The target was a symmetrical bis(5'-nucleosyl)-tetraphosphatase from Cyanobacteriota: MRDQVLTWLADNVPSSRLQHILRVEQMSVELAELHHLNAQQAAQAGLLHDLAKYFKPERLLQMARDNAIEVDPVCEAAPHLLHADVSAIVAQEQFGVKDEAVLEAIALHTLGREGMTPLSCVVFIADTIEPGRGDTPDLQALRNLSKQDLYKTVWLACDYSLKFLLESPRPIHQRMISTRNWAQQMSRKTTAKRESKTDCVNA

The starting design was a 79-residue minibinder: MAYEEMALVDLLDRLFEAAREAPLSEKHRPYGESPQVLERAIQKAFARRGITSEEEQIRALAALMEEDVVEALLEFIDS

Here is the predicted structure of the unmutated complex.
């Protein structure tokens, strides 16, 4: 399968995108191992996450509708936001991927979703911070954090992307905000439980 | 937004999108139809100008985004 996917990608994305995809695959595996998740699922989701990245808007819209993917007004105006969902369709139809956790991680890699699995968090994070994104203090901090706290990293990766989007004429999809707020809440619940244990002993 | 703060792959995405949406002449039509063809043309333009490091490539592509992006891109490729 991997060689078949690489051959297909070489014909369907530019080399810069292929190198990004390979870095996401590698980082997804590394994060999955650190967080005791299935490395093979992470490898598959990372390798397959951008299959539809360069599909034309008309194709993205048609494939989404044909497969009962919701096309809200933001996605209608900015069809590129559908590439994650359509990449999951391509992974299933073109490469026979049946693993629902892998397909979900692919579909959620751009916008996330409230309540998404740790595997989906790993792929979402890797897409945002893989080494080719740059070597700035912000990215270094996110990469260090990703080894320790998935939910806090999802939250701060959303903030990193949102700062960028706020300075751009591109629309911001509301699901990015929902993902961000959910991840923030999940991170705070973990911190609050540790602090609550300590406070109960001292109170 | 400061385009110089974008990752190279994201800047290239913006240029590919702009080329795809533009009404291009017959000479330039392949650039709107194939991201691989456009990327190779950009790489050749980098080589002719001695732009080799990723940082230099980011700065060069970011500069194209500050004007009429399609016209600037085609001038960059053709000269």
């Amino acid at each position: 399968m991997r060689d078949q996917v690489l051959t297909w990608l070489a014909d369907n994305v530019p080399s810069s995108r292929l190198q990004h995809i390979l870095r996401v695959e590698q980082m997804s595996v590394e994060l999955a191992e650190l967080h005791h998740l299935n490395a093979q699922q992470a490898a598959q989701a990372g390798l397959l996450h951008d299959l539809a990245k360069y599909f034309k808007p008309e194709r993205l819209l048609q494939m989404a509708r044909d497969n009962a993917i919701e096309v809200d007004p933001v996605c209608e105006a900015a069809p590129h936001l559908l590439h994650a969902d359509v990449s999951a369709i391509v992974a299933q139809e073109q490469f026979g991927v049946k693993d629902e956790a892998v397909l979900e991680a692919i579909a959620l890699h751009t916008l996330g979703r409230e309540g998404m699995t740790p595997l989906s968090c790993v792929v979402f994070i890797a897409d945002t911070i893989e080494p080719g994104r740059g070597d700035t203090p912000d990215l270094q901090a996110l990469r260090n954090l990703s080894k320790q706290d998935l939910y806090k990293t999802v939250w701060l990766a959303c903030d990193y992307s949102l700062k960028f989007l706020l300075e751009s004429p591109r629309p911001i999809h509301q699901r990015m905000i929902s993902t961000r707020n959910w991840a923030q809440q999940m991170s705070r619940k973990t911190t609050a439980k540790r602090e609550s244990k300590t406070d109960c002993v001292n109170a | 937004m400061a385009y110089e703060e974008m990752a190279l792959v994201d800047l290239l995405d913006r240029l590919f999108e702009a080329a795809r949406e533009a009404p291009l002449s017959e000479k330039h039509r392949p650039y709107g139809e194939s991201p691989q063809v456009l990327e190779r043309a950009i790489q050749k333009a980098f080589a002719r100008r001695g732009i080799t490091s990723e940082e230099e490539q980011i700065r060069a592509l970011a500069a194209l985004m500050e004007e009429d992006v399609v016209e600037a891109l085609l001038e960059f490729i053709d000269s």

Let's walk across the site. The binder's opening loop lay against target R133, F164 and E167. Its first helix offered the acidic D10, D13 and E17 to target R133, R17, K53 and R170, while its F16 rested on target P14 and Y54. From binder helix 3, P35, Q36 and E39 met the target stretch from D11 to S16.

All structures and binding effects here were predicted by computation, and none was measured in a laboratory. Each design was made from, and compared with, the best so far, which we'll call the incumbent.

## Design 1: A7W and V9W

The replacements A7W and V9W were strongly disfavored by the calculation. Binder A7, in the opening loop, had sat against target R133, and V9, in helix 1, against target R17. With the tryptophans, the binder could not be placed reliably. Crowding was a plausible cause, though either ring could have been responsible.

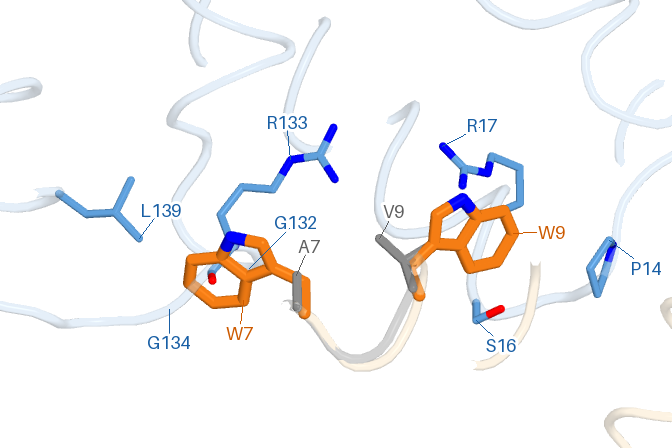
A7W and V9W are overlaid on the earlier pose near target R17 and R133, with old side chains gray, new ones orange and target residues blue. Here and below, any dashes link polar atoms that lie close in one sampled model; the text goes by what most predictions agree on, which may be fewer bonds.

## Design 2: A7L and R14K

With A7L and R14K, predicted affinity fell steeply. Leucine added bulk where alanine had met target R133, while lysine kept a positive charge at a helix 1 position facing target R170. No dependable arrangement emerged to separate their effects.

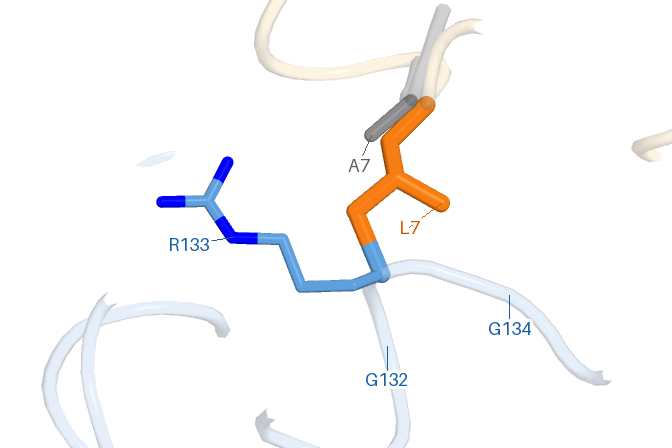
A7L is shown beside target G132, R133 and G134.

## Design 3: E5Q and E67K

The loop replacements E5Q and E67K were predicted to boost binding. Neither glutamate had held a lasting contact; afterward, Q5 only grazed target E167 and K67 remained unengaged. Binder D10 gained a salt bridge to target R17, while M1 left target E167. These contacts did not reveal which replacement mattered, and both went forward in the new incumbent.

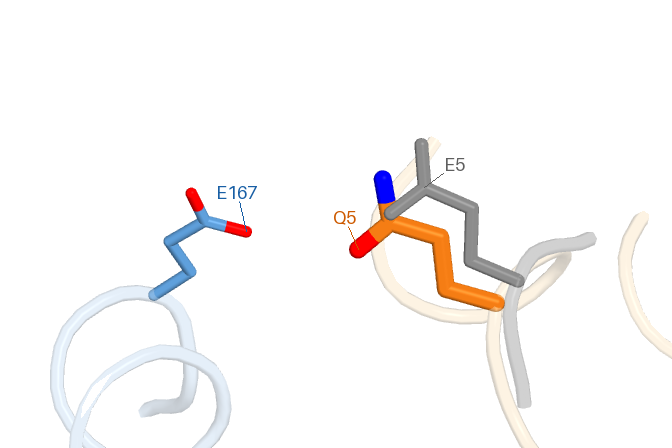
E5Q appears with target E167.

## Design 4: A2K and A7L

For A2K with A7L, the predicted effect was strongly negative. The loop alanines had brushed target F164 and E167 and rested on target R133, respectively; now the binder's placement was uncertain. A7L had accompanied a large predicted loss with different partners, suggesting little room at position 7.

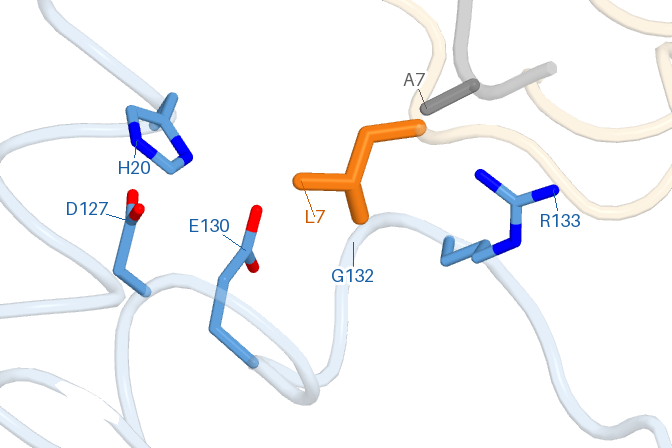
A7L is drawn with target E130, G132 and R133.

## Design 5: E39D

E39D alone was predicted to diminish binding greatly. From helix 3, glutamate had hydrogen-bonded to the backbone of target S15 and S16 and to the S16 side chain. Aspartate kept the S15 backbone bond and contact with target P14, but lost S16. The charge was the same and the chain one carbon shorter, so reach probably mattered.

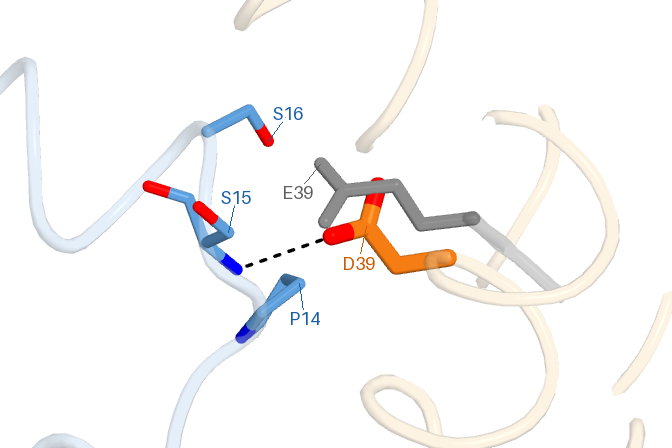
E39D is shown against target P14, S15 and S16.

## Design 6: A2R

A2R left predicted affinity about level, and the incumbent stayed. Alanine had lightly touched target F164 and E167. You might expect arginine to pair with that glutamate, but it found no lasting partner on the target.

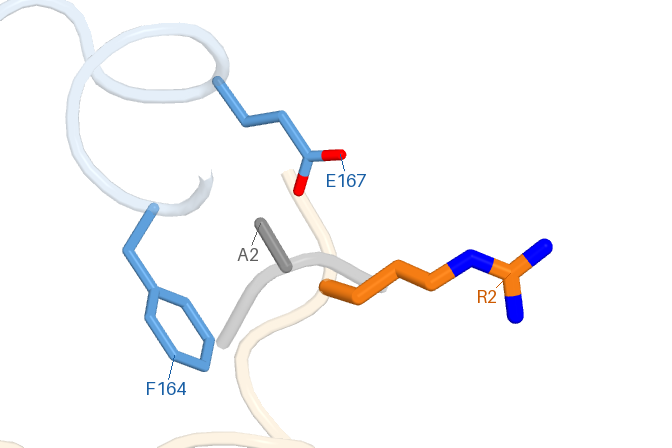
A2R appears with target F164 and E167.

## Design 7: R14E and P30S

The calculation neither favored nor disfavored R14E with P30S. Binder R14 had sat near the like charge of target R170, and E14 formed a salt bridge there. However, binder E17 lost its own bridge to R170, so the acids may simply have traded roles. Position 30, in helix 2, stayed off the interface.

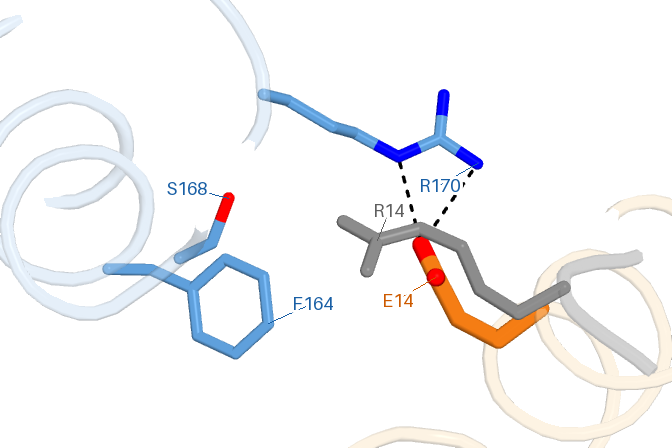
R14E is drawn with target F164, S168 and R170.

## Design 8: A2Q and R20K

Predicted affinity fell with A2Q and R20K. Binder Q2 settled against target E167. In helix 1, R20 had skimmed target Y54 through P57, whereas lysine skimmed only P57. The bridge from binder D10 to target R17 also disappeared, but that had happened without penalty in design 7, leaving the cause unclear.

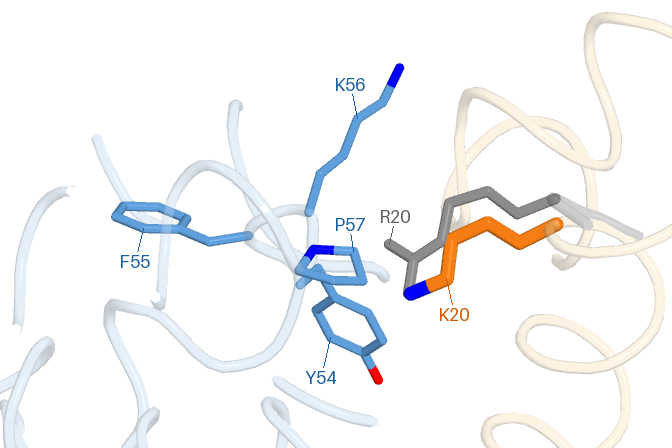
R20K is shown beside target Y54, F55, K56 and P57.

## Design 9: Q5H and A7Q

Together, Q5H and A7Q had a large negative predicted effect. Position 5 exchanged a glancing contact with target E167 for one with F164. Binder Q7 added hydrogen bonds to target R133 and Y160, while V9 lost contact with target S16. The new bonds did not explain the outcome, though it again fitted a preference for a small residue at position 7.

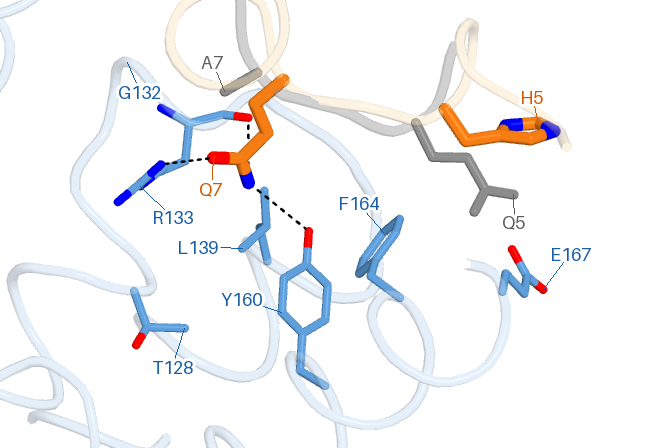
A7Q and Q5H appear with target R133, Y160, F164 and E167.

## Design 10: R14Q

The predicted effect of R14Q was neutral. Glutamine removed the like charge beside target R170 but also gave up most of the packing against it. Perhaps those changes canceled, and the incumbent kept its arginine.

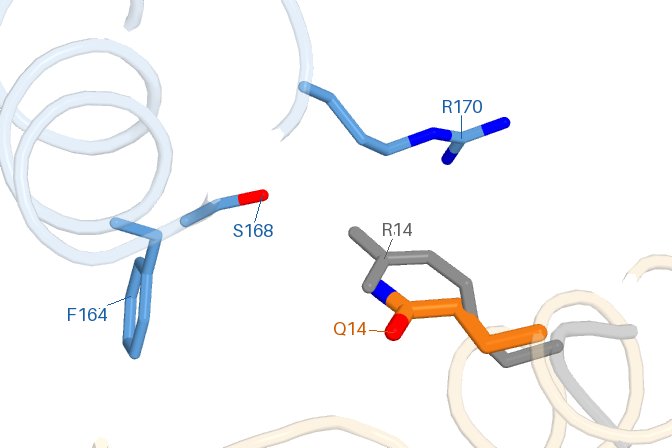
R14Q is drawn near target S168 and R170.

## Design 11: Q36L and E54L

Q36L with E54L was heavily disfavored by the calculation. Binder Q36 had hydrogen-bonded to the backbone of target A10 and lain against V13 and P14, while E54, in helix 4, had only grazed target G132. No trustworthy placement remained. Leucine's side chain cannot hydrogen-bond, making position 36 the likelier, though unproven, cause.

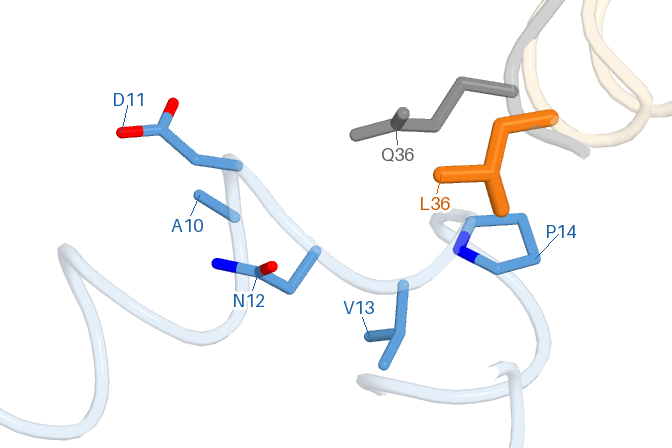
Q36L is overlaid on the earlier pose beside target A10 through P14.

## Design 12: A2I

With A2I, predicted affinity rose. Where alanine had scarcely reached the target, isoleucine nestled against its F164, E167 and S168, and binder Y3 and R14 gained hydrogen bonds to that serine. A branched, nonpolar side chain apparently suited this partly aromatic patch better than arginine had. This became the incumbent, carrying A2I, E5Q and E67K.

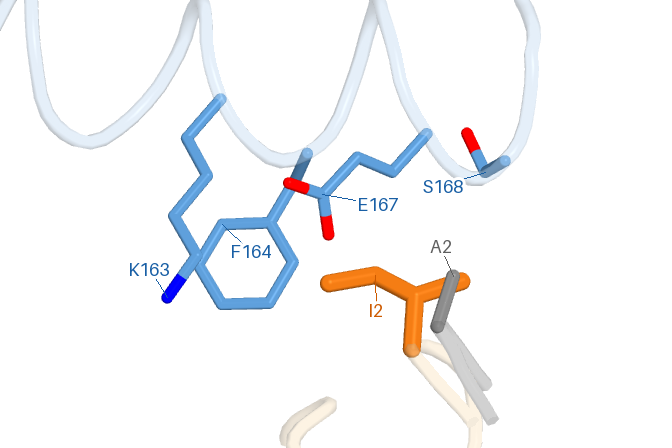
A2I is shown with target K163, F164, E167 and S168.

## Design 13: V37A

V37A made no appreciable difference to predicted binding and was not kept. Neither valine nor alanine at this helix 3 position engaged the target steadily.

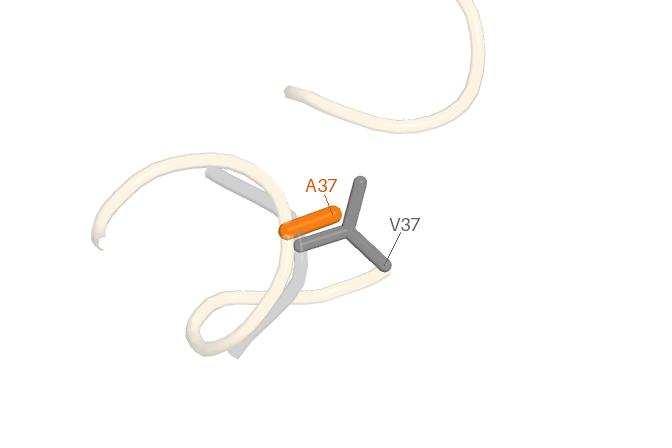
V37A is shown with no target residue near enough to draw.

## Design 14: V9S and E39T

V9S and E39T were predicted to diminish binding sharply. Valine had rested on target S16 and R17, but serine merely brushed S16. Threonine lost the glutamate's hydrogen bonds to target S15 and S16, and the binder shifted. That echoed E39D, although V9S may have contributed.

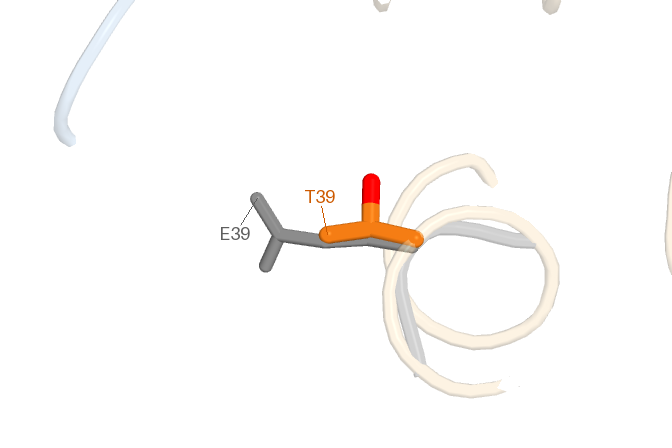
E39T is shown with the old binder overlaid on the new pose and no target residue near enough to draw.

## Design 15: Y3F and L12Q

Predicted affinity held steady with Y3F and L12Q. In the loop, position 3 traded a hydrogen bond to the backbone of target S168 for packing. In helix 1, Q12 hydrogen-bonded to target S16, which leucine had hardly touched. The gain may have offset the loss, and neither replacement went forward.

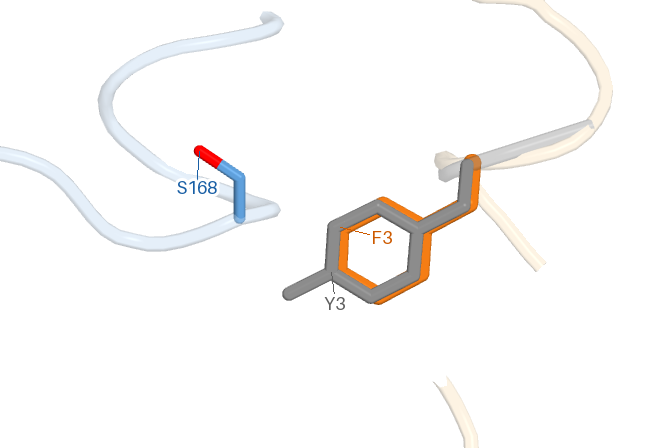
Y3F appears beside target S168.

## Design 16: D13F and R20Q

The calculation was indifferent to D13F with R20Q. Binder D13 had formed salt bridges with target R17 and K53 and a hydrogen bond with Y54; phenylalanine lay against K53 and Y54 instead. Binder R20, by now hydrogen-bonded to the backbone of target Y54 and F55, gave way to a glutamine resting on K56. New packing possibly compensated for the lost polar contacts, and the incumbent stayed.

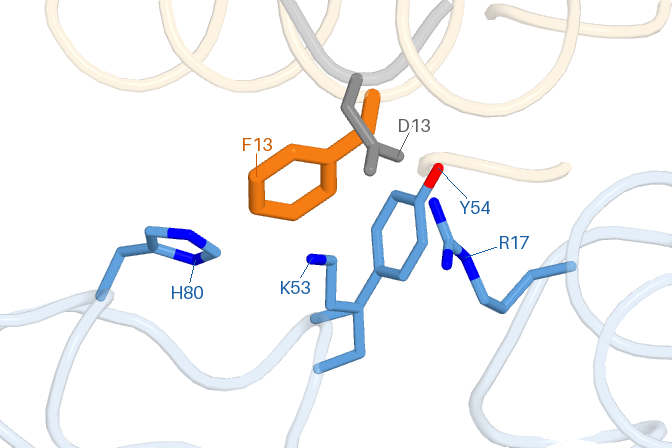
D13F is drawn among target R17, K53, Y54 and H80.

## Design 17: V9D

For V9D, the predicted effect was negative. Aspartate kept valine's contacts with target S16 and R17 and added salt bridges to R17 and R133, but it also approached target E130. That repulsion, or the cost of stripping water from a charge, may have outweighed the bridges.

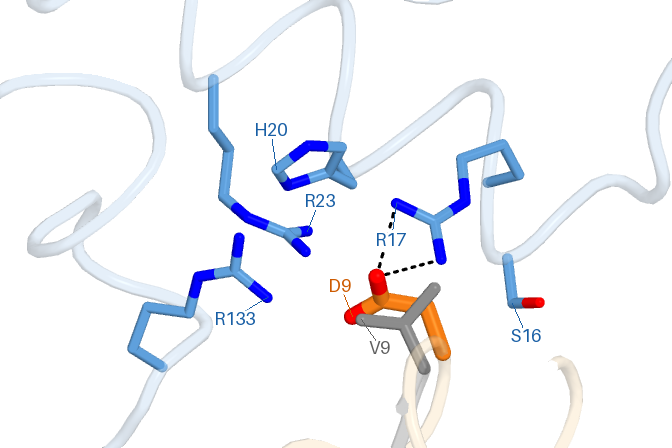
V9D is shown with target S16, R17, H20 and R133.

## Design 18: F16M and E39L

With F16M and E39L, predicted affinity fell a long way. Methionine in helix 1 preserved phenylalanine's contact with target Y54, but leucine lost the glutamate's hold on target P14, S15 and S16. Binder Y3, R14 and Q36 also lost hydrogen bonds. Given E39D, position 39 was the more probable cause.

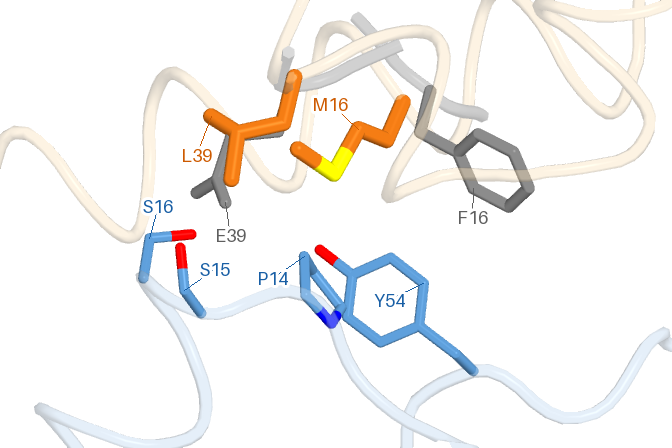
E39L and F16M appear with target P14, S15, S16 and Y54.

## What the predictions favored

The best design overall was design 12, which carried A2I, E5Q and E67K and was strongly favored over the start by the calculation: MIYEQMALVDLLDRLFEAAREAPLSEKHRPYGESPQVLERAIQKAFARRGITSEEEQIRALAALMEKDVVEALLEFIDS

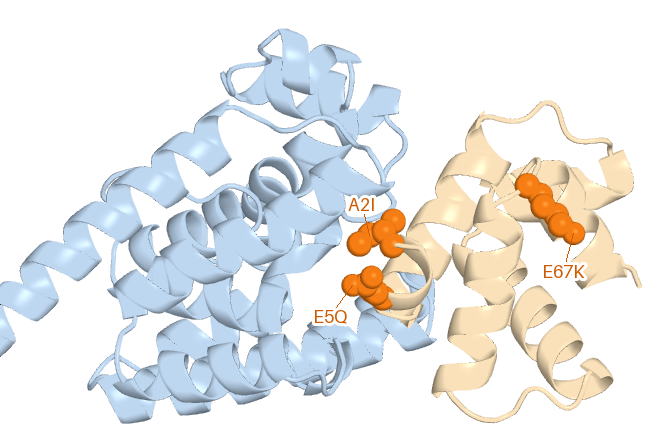
The whole final complex is shown with the target pale blue, the binder pale orange and side chains that differ from the start as orange spheres.

So what did this target want? The predictions favored glutamate at binder position 39, long enough to hydrogen-bond with target S15 and S16, and nonpolar isoleucine at position 2, against target F164, E167 and S168. Valine was preferred to aspartate at position 9. Paired replacements also pointed, less certainly, to a small residue at 7 and a hydrogen-bonding glutamine at 36.

Binder D10, D13 and E17 met the target's basic residues in the model, while F16 and P35 covered target Y54 and R20 bonded to the nearby backbone. Position 13 nevertheless tolerated phenylalanine alongside R20Q, and position 14 tolerated neutral or acidic side chains. The predictions argued against shortening E39 or removing its charge, adding bulk at 7, and assuming that an extra salt bridge or hydrogen bond would improve a design.